The target is a DUF5640 domain-containing protein from Gammaproteobacteria, and the binder being designed against it is a nanobody (VHH) of 114 residues.

Target sequence: MNHLTRSYKLFAVVCLSAFLFACASTPNYSEYILGQWDTEISGFPITLEYSDTEISVIGFGQSIPYVLEGNTISFEFQGMQVSTIEIVSDNEMVHTNTTTQAEQTMKRKL

Starting nanobody sequence: QVQLVESGGGLVQAGGSLRLSCAASGSIANAFLAGWYRQAPGKQRELVAAILVSGTTNYADSVKGRFTLSRDNAKNTVYLQMNSLKPEDTAVYYCNVYLNQDYWGQGTQVTVSS

Co-folded model of the target and the binder:
């Protein structure tokens, strides 16, 4: 009986299955962030709007471009601002500034 | 870097008035937001009044009609006129300016005696 050959075949299948468990899907941050979000700056309530390429504050007449790479968003606002995005739910995200570690919670406006 | 220095706090009787000033070491003309917060002993810091660069203002419900926020960009100064003061207004008052991040002053004590 070919016990050694069976052992190698079973071992190879287990190893391949373990590699498949390492695959994780990444969220589509570029589609997720689109639209209007309620948040605060220093306790002052504001609404932000994200388009494909720009951020604006609702009620202000201007917008600024942003760059999104994976979960990292950056834009020029009195110096380069860089934050990471945590998706909490379909309607809630948290931005963490990578320099200051300040967190900003944002809730989708509907 | 911006340094903020508050002044104008002190002891005052209920019904009195105080004017707080916050002088900035640099230009605040482009500040997205400027305002005042306060913290009473054993409480969290709370918004008192703030103004956006657009001129939009927000006041805490407890101070509406009594406090007036203003800004003089030429002097890099933010003011809080506090009228009809109550003992409940006793706190340390902090100036805040948001440019690309929050900047805070060291605070000024306001004590309202009954």
């Amino acid at each position: 009986m070919n016990h050694l050959t069976r052992s190698y075949k079973l071992f190879a299948v287990v190893c391949l299955s373990a590699f498949l468990f390492a695959c994780a899907s990444t969220p589509n941050y570029s589609e997720y962030i689109l639209g209007q979000w309620d948040t605060e700056i220093s306790g002052f309530p504001i609404t932000l709007e994200y388009s494909d390429t720009e951020i604006s504050v609702i009620g202000f007449g201007q917008s600024i471009p942003y760059v999104l790479e994976g979960n990292t968003i950056s834009f020029e606002f009195q110096g380069m601002q860089v934050s990471t995005i945590e998706i909490v739910s379909d309607n809630e995200m948290v931005h963490t500034n990578t320099t200051t570690q300040a967190e900003q919670t944002m809730k989708r406006k509907l | 870097q911006v340094q903020l220095v508050e002044s104008g706090g002190g002891l005052v009787q209920a019904g009195g008035s105080l004017r707080l000033s916050c002088a900035a070491s640099g230009s605040i003309a482009n500040a997205f937001l400027a305002g005042w917060y306060r913290q009473a002993p054993g409480k969290q810091r709370e918004l008192v009044a703030a103004i956006l660069v657009s001129g939009t203002t927000n006041y805490a419900d407890s101070v509406k009609g009594r406090f007036t926020l203003s800004r003089d960009n030429a002097k890099n100064t933010v003011y809080l006129q506090m009228n009809s003061l109550k003992p409940e207004d006793t706190a340390v008052y902090y100036c805040n300016v948001y440019l690309n991040q929050d900047y805070w002053g060291q605070g000024t004590q306001v004590t309202v005696s009954s």

The site on the target combines strand residues (Ile41, Phe44, Pro45, Ile46, Val57 and Gln81) with loop residues (Ser42, Gly43, Gly59, Phe60, Phe77, Gln78, Gly79 and Thr100). Numbering runs sequentially along each chain and follows no antibody scheme. Every structure and every effect on binding described here is a computer prediction, not a measurement.

Each candidate is compared with the parent sequence, meaning the best design so far. At first this is the starting nanobody, which cannot be placed on the target with confidence.

The first candidate carries Phe32→Met in CDR1 and is computed to be neutral. The flexible methionine lies against the target's Ile41 and Phe77, a reasonable setting for a nonpolar side chain. Although contacts can now be described, they bring no clear advantage, and Phe32 stays.

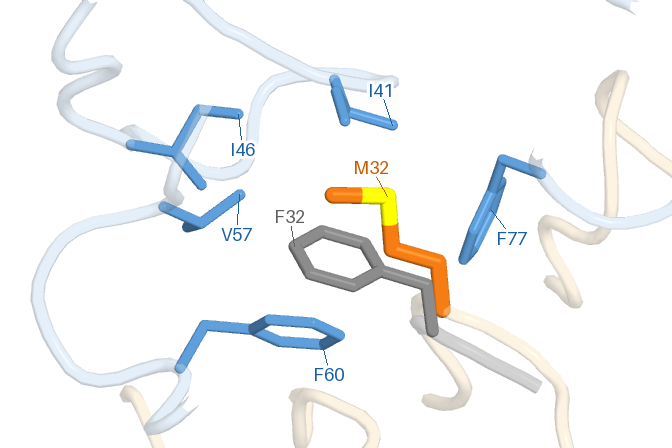
Phe32→Met, with the old side chain in gray, the new one in orange, and target residues Ile41, Ile46, Val57, Phe60 and Phe77 in blue. The close-ups each come from a single predicted structure, whose polar contacts are dashed; only those that persist from model to model count as bonds in the text.

Ser54→Asn, in CDR2, is computed to be favorable. The previously unsettled nanobody takes up a defined position, with Asn54 resting against the target's Phe60. Asparagine reaches farther than serine, and its flat amide can lie along an aromatic ring, which may help seat the loop. This candidate becomes the parent sequence.

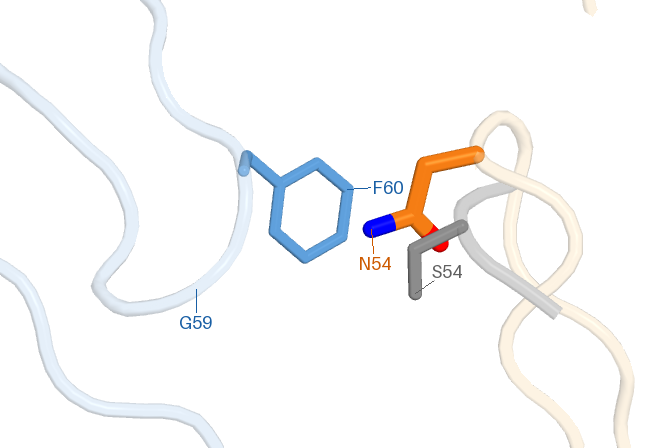
Ser54→Asn beside the target's Gly59 and Phe60.

Farther along CDR2, Asn58→Ser is computed to make little difference. Both side chains touch the target's Phe44, so the shorter one appears sufficient for that contact. Elsewhere the binder's Gln101 loses touch with the target's Thr100, at no evident net cost. The substitution is not kept.

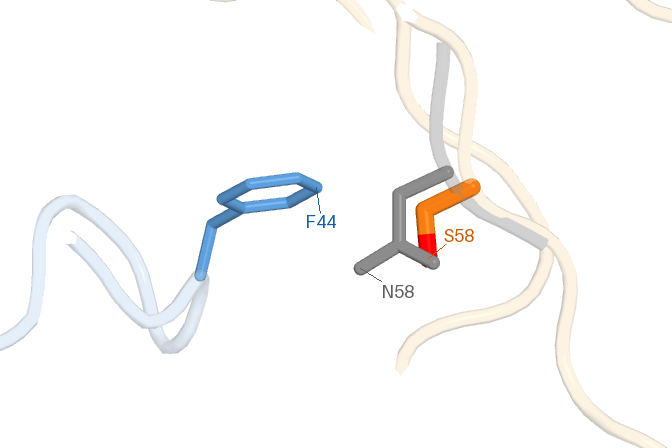
Asn58→Ser with the target's Phe44.

Leu52→Lys, also in CDR2, is computed to be strongly unfavorable. Leu52 fits against both Phe44 and Phe60 of the target, and with lysine there the nanobody has no reliable placement. A likely reason is the cost of stripping water from a charged group to put it where a branched hydrocarbon sat. Leucine remains.

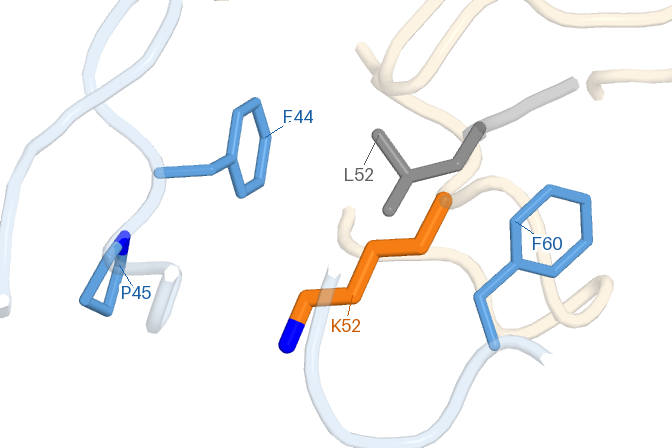
Leu52→Lys with target residues Phe44, Pro45 and Phe60.

The next candidate alters all three CDRs through Phe32→Leu/Asn58→Gly/Leu99→Ile, and it is computed to be highly unfavorable. In the parent sequence, Phe32 meets the target's Ile41, Phe60 and Phe77, Asn58 meets its Phe44, and Leu99 grazes its Phe77 and Gln78. The candidate yields no trustworthy complex and is dropped. Losing the broad ring at position 32 is a plausible cause, but glycine's flexibility or isoleucine's different branching could also contribute.

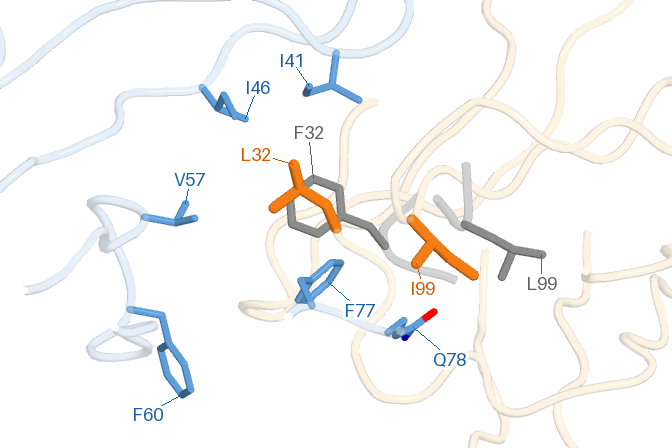
Phe32→Leu and Leu99→Ile among target residues Ile41, Ile46, Val57, Phe60, Phe77 and Gln78.

On its own, Leu99→Val in CDR3 is computed to be favorable. Where leucine only skims the target's Phe77 and Gln78, valine sits firmly against Gln78, although the binder's Leu33 gives up its contact with the target's Ser42. The improved fit to Gln78 may explain the gain, since glutamine has methylene groups that can meet a nonpolar neighbor. Val99 joins Asn54 in the parent sequence.

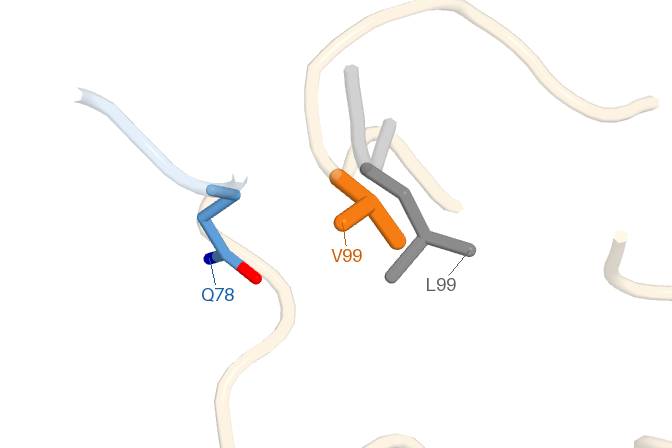
Leu99→Val next to the target's Gln78.

Ala50→Thr/Val53→Trp/Asn96→Arg, with two substitutions in CDR2 and one in CDR3, is computed to be very unfavorable. Beforehand, Ala50 contacts the target's Phe44, Val53 contacts its Phe60, and Asn96 just reaches its Ser42. Afterward, no dependable arrangement is predicted. All three side chains grow and one gains a charge, so crowding is a reasonable guess, but the blame cannot be divided among them. None is retained.

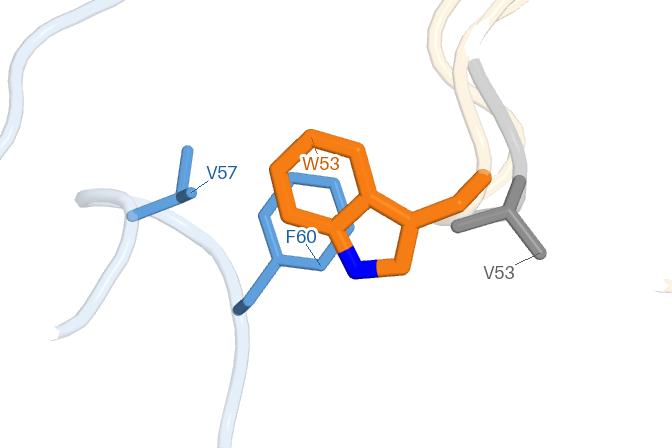
Val53→Trp, with the variant laid onto the earlier design's pose, near the target's Val57 and Phe60.

In CDR1, Leu33→Tyr is computed to be unfavorable by a wide margin. Leucine lies against the target's Phe44, whereas the tyrosine candidate cannot be confidently positioned. Two aromatic rings pair well only if there is room, and this spot probably cannot accommodate tyrosine's long, rigid side chain or satisfy its hydroxyl. The parent sequence keeps Leu33.

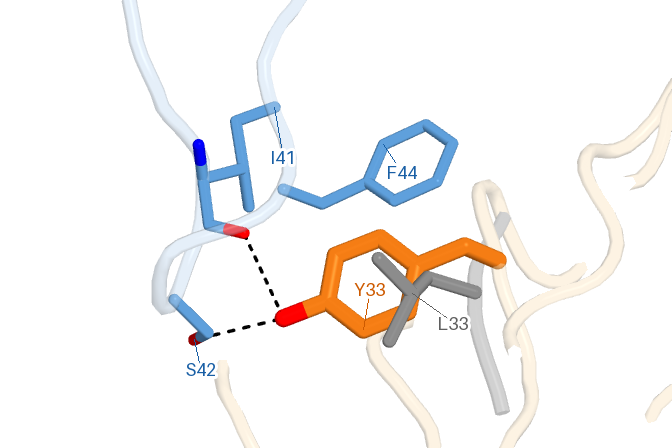
Leu33→Tyr with the target's Ile41, Ser42 and Phe44.

The CDR3 substitution Asp102→Glu is computed to be neutral. Either carboxylate accepts a hydrogen bond from the target's Ser42. The longer glutamate also leans on that serine, and the binder's Asn96 gains a hydrogen bond to it. Extra contacts need not improve a design, perhaps because ordering a longer side chain and displacing water offset their value. Asp102 stays.

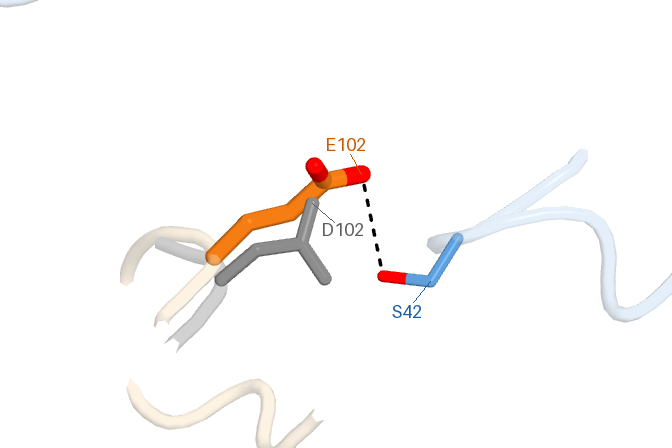
Asp102→Glu beside the target's Ser42.

Back in CDR2, Asn58→Lys is computed to be favorable. Lysine preserves the contact with the target's Phe44 and extends to Pro45, while the binder's Leu33 regains the target's Ser42. Its chain of methylenes can probably cover both rings while leaving the charged tip in water, a reach that asparagine and serine lack. The contrast with lysine at position 52 shows how much the setting matters. Lys58 is carried forward.

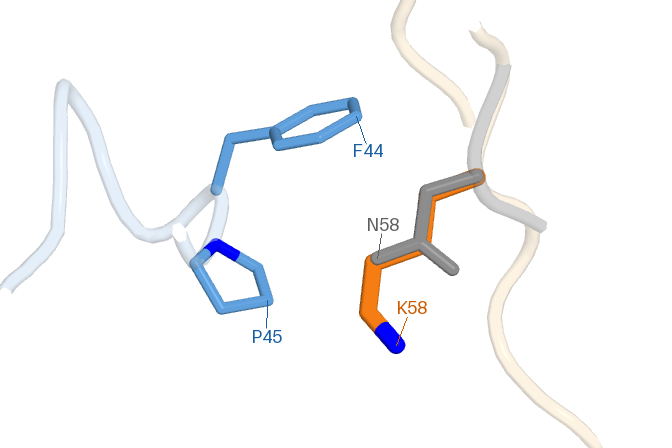
Asn58→Lys with the target's Phe44 and Pro45.

Ala50→Val, at the start of CDR2, is computed to be strongly unfavorable. Despite being larger, valine makes only glancing contact with the target's Phe44, against which alanine fits closely. The binder's framework residue Tyr37 also loses its packing against the target's Ser42, and Lys58 no longer reaches the target's Pro45. The added methyl groups may prop the surfaces apart, which would also fit the earlier result with similarly shaped threonine among the substitutions. Alanine is kept.

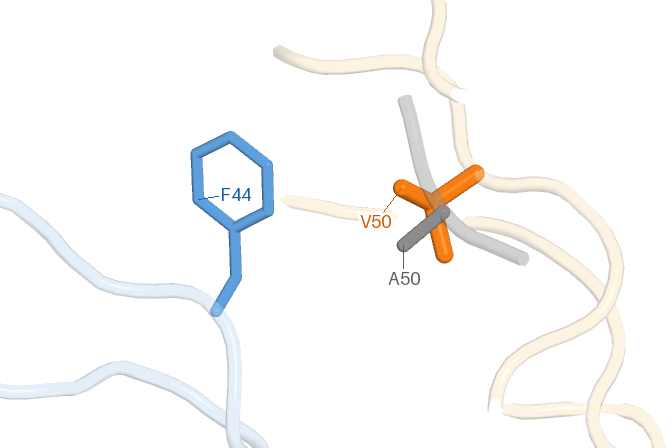
Ala50→Val next to the target's Phe44.

A candidate with Gln101→Leu in CDR3 is computed to be markedly unfavorable and is set aside. Glutamine rests on the target's Thr100, but leucine hardly reaches it. The nanobody also shifts, separating its Leu33 and Lys58 from the target's Ser42 and Pro45, respectively. Because the Thr100 contact disappears harmlessly with Asn58→Ser, the wider displacement seems the likelier explanation, though the contacts do not show what triggers it.

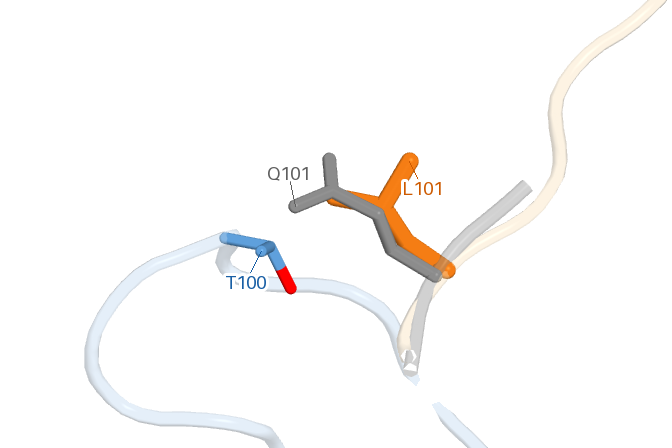
Gln101→Leu with the target's Thr100.

Ile51→Val, which trims one carbon from a CDR2 side chain, is computed to be favorable. Both residues only brush the target's Phe44, so the contacts do not explain the gain. An indirect effect on the neighboring Ala50 and Leu52 of the binder is possible. Val51 enters the parent sequence.

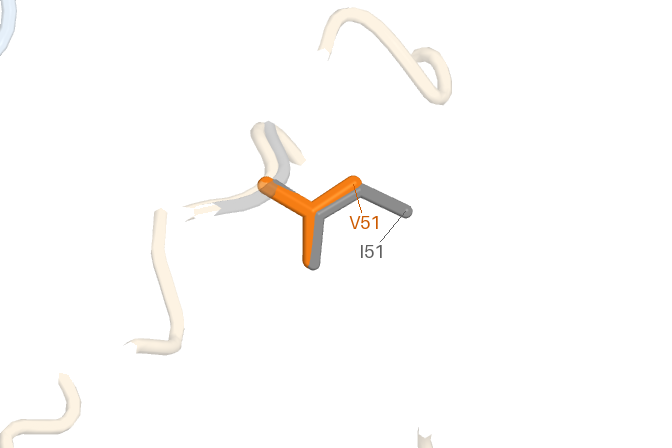
Ile51→Val, with no target residue close enough to be drawn.

In CDR3, Asn100→Val is computed to be highly unfavorable. Asparagine forms a hydrogen bond to the backbone of the target's Gln78, which valine's side chain cannot do. The nanobody moves, and Val100 instead meets the target's Ile55, Ile64 and Phe75. The binder's Val2 now touches the target's Phe77 and Gln78, and the backbone of its Gly26 bonds to that same glutamine. Meanwhile binder residues Asn30, Phe32 and Leu47 lose their respective contacts with the target's Gln78, Phe77 and Phe44. Asn100 appears to help set the orientation of the whole nanobody, and it stays.

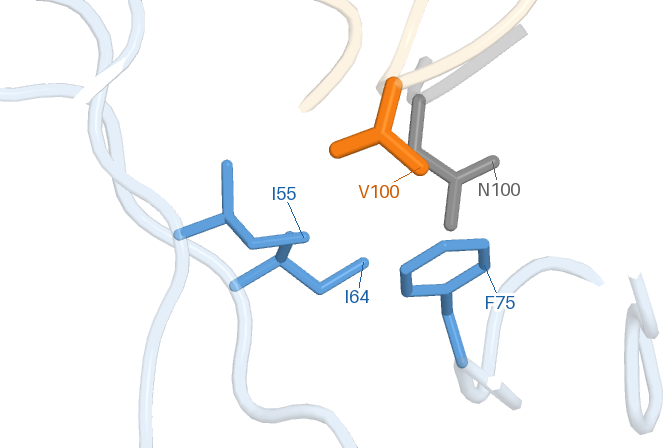
Asn100→Val, with the old binder laid onto the new pose, near the target's Ile55, Ile64 and Phe75.

Asn30→Ser in CDR1 is computed to leave things essentially unchanged. This position bonds to the target's Gln78 through its own backbone, and serine preserves that hydrogen bond, which probably explains the tolerance. The parent sequence retains Asn30.

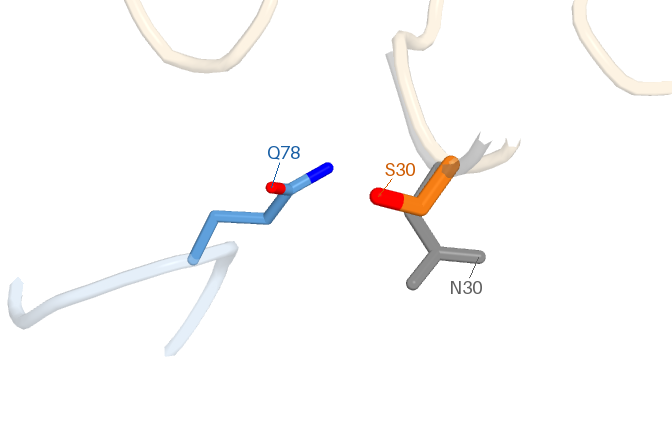
Asn30→Ser beside the target's Gln78.

Asn54→Ser/Lys58→Asn/Val99→Leu restores three starting residues across CDR2 and CDR3 and is computed to be very unfavorable. The restored residues still touch the target's Phe60, Phe44 and Gln78, respectively. However, position 58 loses the target's Pro45, and the binder's Leu33 and Leu47 part from the target's Ser42 and Phe44. The result agrees with the three separate gains seen earlier, without revealing which reversal costs most. The parent sequence stands.

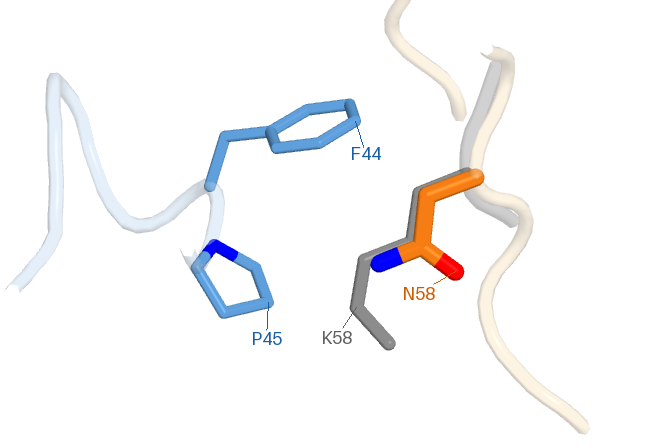
Lys58→Asn with the target's Phe44 and Pro45.

The CDR2 substitution Leu52→Tyr is computed to be strongly unfavorable. Leucine's contacts with the target's Phe44 and Phe60 give way to a complex too uncertain to interpret. Since a flexible, charged residue and a bulky aromatic one both fare badly here, the position seems to depend on leucine's compact shape and wholly nonpolar surface. Leu52 is again retained.

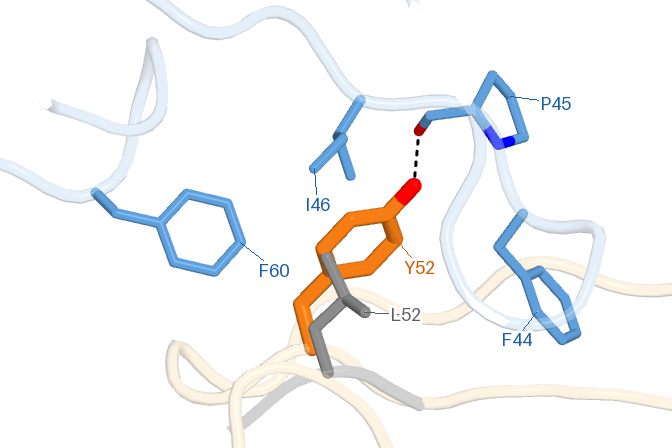
Leu52→Tyr among the target's Phe44, Pro45, Ile46 and Phe60.

Val53→Leu/Thr57→Asp/Val99→Tyr, spanning CDR2 and CDR3, is computed to be favorable. Each position keeps its partner on the target: Leu53 lies against Phe60, Asp57 remains at the fringe of Phe44, and Tyr99 rests on Gln78. Leucine and tyrosine may cover their partners more fully, but the unchanged contacts do not establish a cause, and no single substitution can take the credit. The presence of tyrosine does suggest that valine's earlier advantage at position 99 is not simply a need for a small residue. All three substitutions are kept.

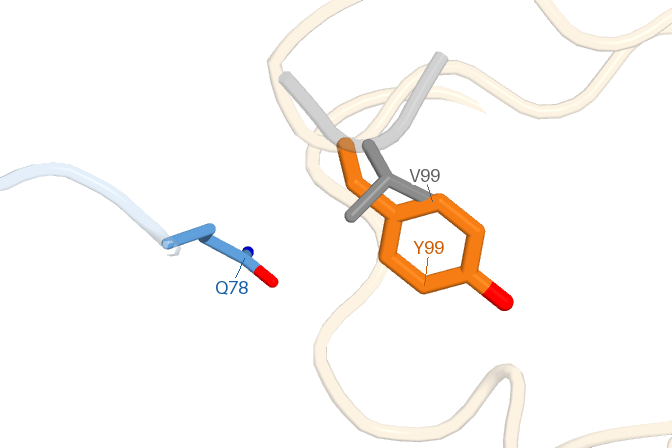
Val99→Tyr next to the target's Gln78.

This last candidate is the best design overall. It differs from the start by Ile51→Val/Val53→Leu/Ser54→Asn/Thr57→Asp/Asn58→Lys/Leu99→Tyr, is computed to be far more favorable, and has a confidently predicted interface.

Final nanobody sequence: QVQLVESGGGLVQAGGSLRLSCAASGSIANAFLAGWYRQAPGKQRELVAAVLLNGTDKYADSVKGRFTLSRDNAKNTVYLQMNSLKPEDTAVYYCNVYYNQDYWGQGTQVTVSS

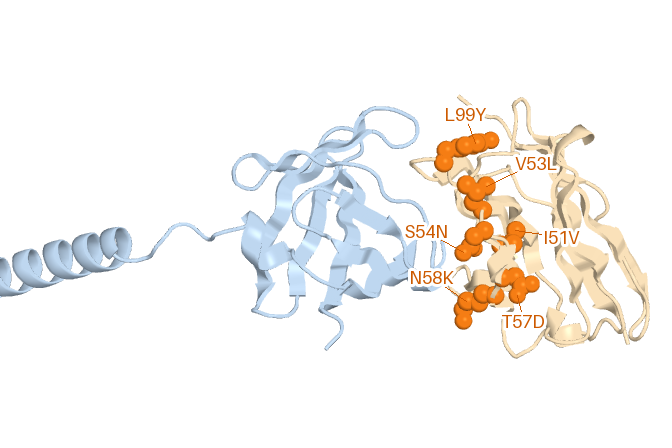
The whole final complex, with the target in pale blue, the binder in pale orange, and side chains that differ from the start as orange spheres.

Against this target, the predictions favor a closely fitted nonpolar surface over its Phe44 and Phe60. On the binder, that means a small alanine at 50 and leucines at 33 and 52, with Leu47 and Thr56 adding to the cover of Phe44 and a long lysine at 58 reaching on to the target's Pro45. The binder's Phe32 spans the target's Ile41, Val57, Phe60 and Phe77, a setting suited to a large hydrophobic side chain. Its Leu53 and Asn54 also meet Phe60, and valine is preferred to isoleucine at 51.

Around this core, the predictions favor keeping polar groups that make specific hydrogen bonds. Binder residues Asn54, Asn100 and Tyr37 bond to the target's backbone at Gly59, Gln78 and Ser42, respectively, and either acidic residue at 102 can engage Ser42. The target's Gln78 also meets the binder's backbone at 30 and the side chain at 99, where valine does well, as does tyrosine in the final combination.

The substitutions to avoid, according to these predictions, are added bulk at binder position 50, tyrosine at 33 or 52, lysine at 52, and aliphatic replacements for Asn100 or Gln101. Even on this largely hydrophobic site, the favored side chains appear to be those that fit the available space and preserve the nanobody's orientation.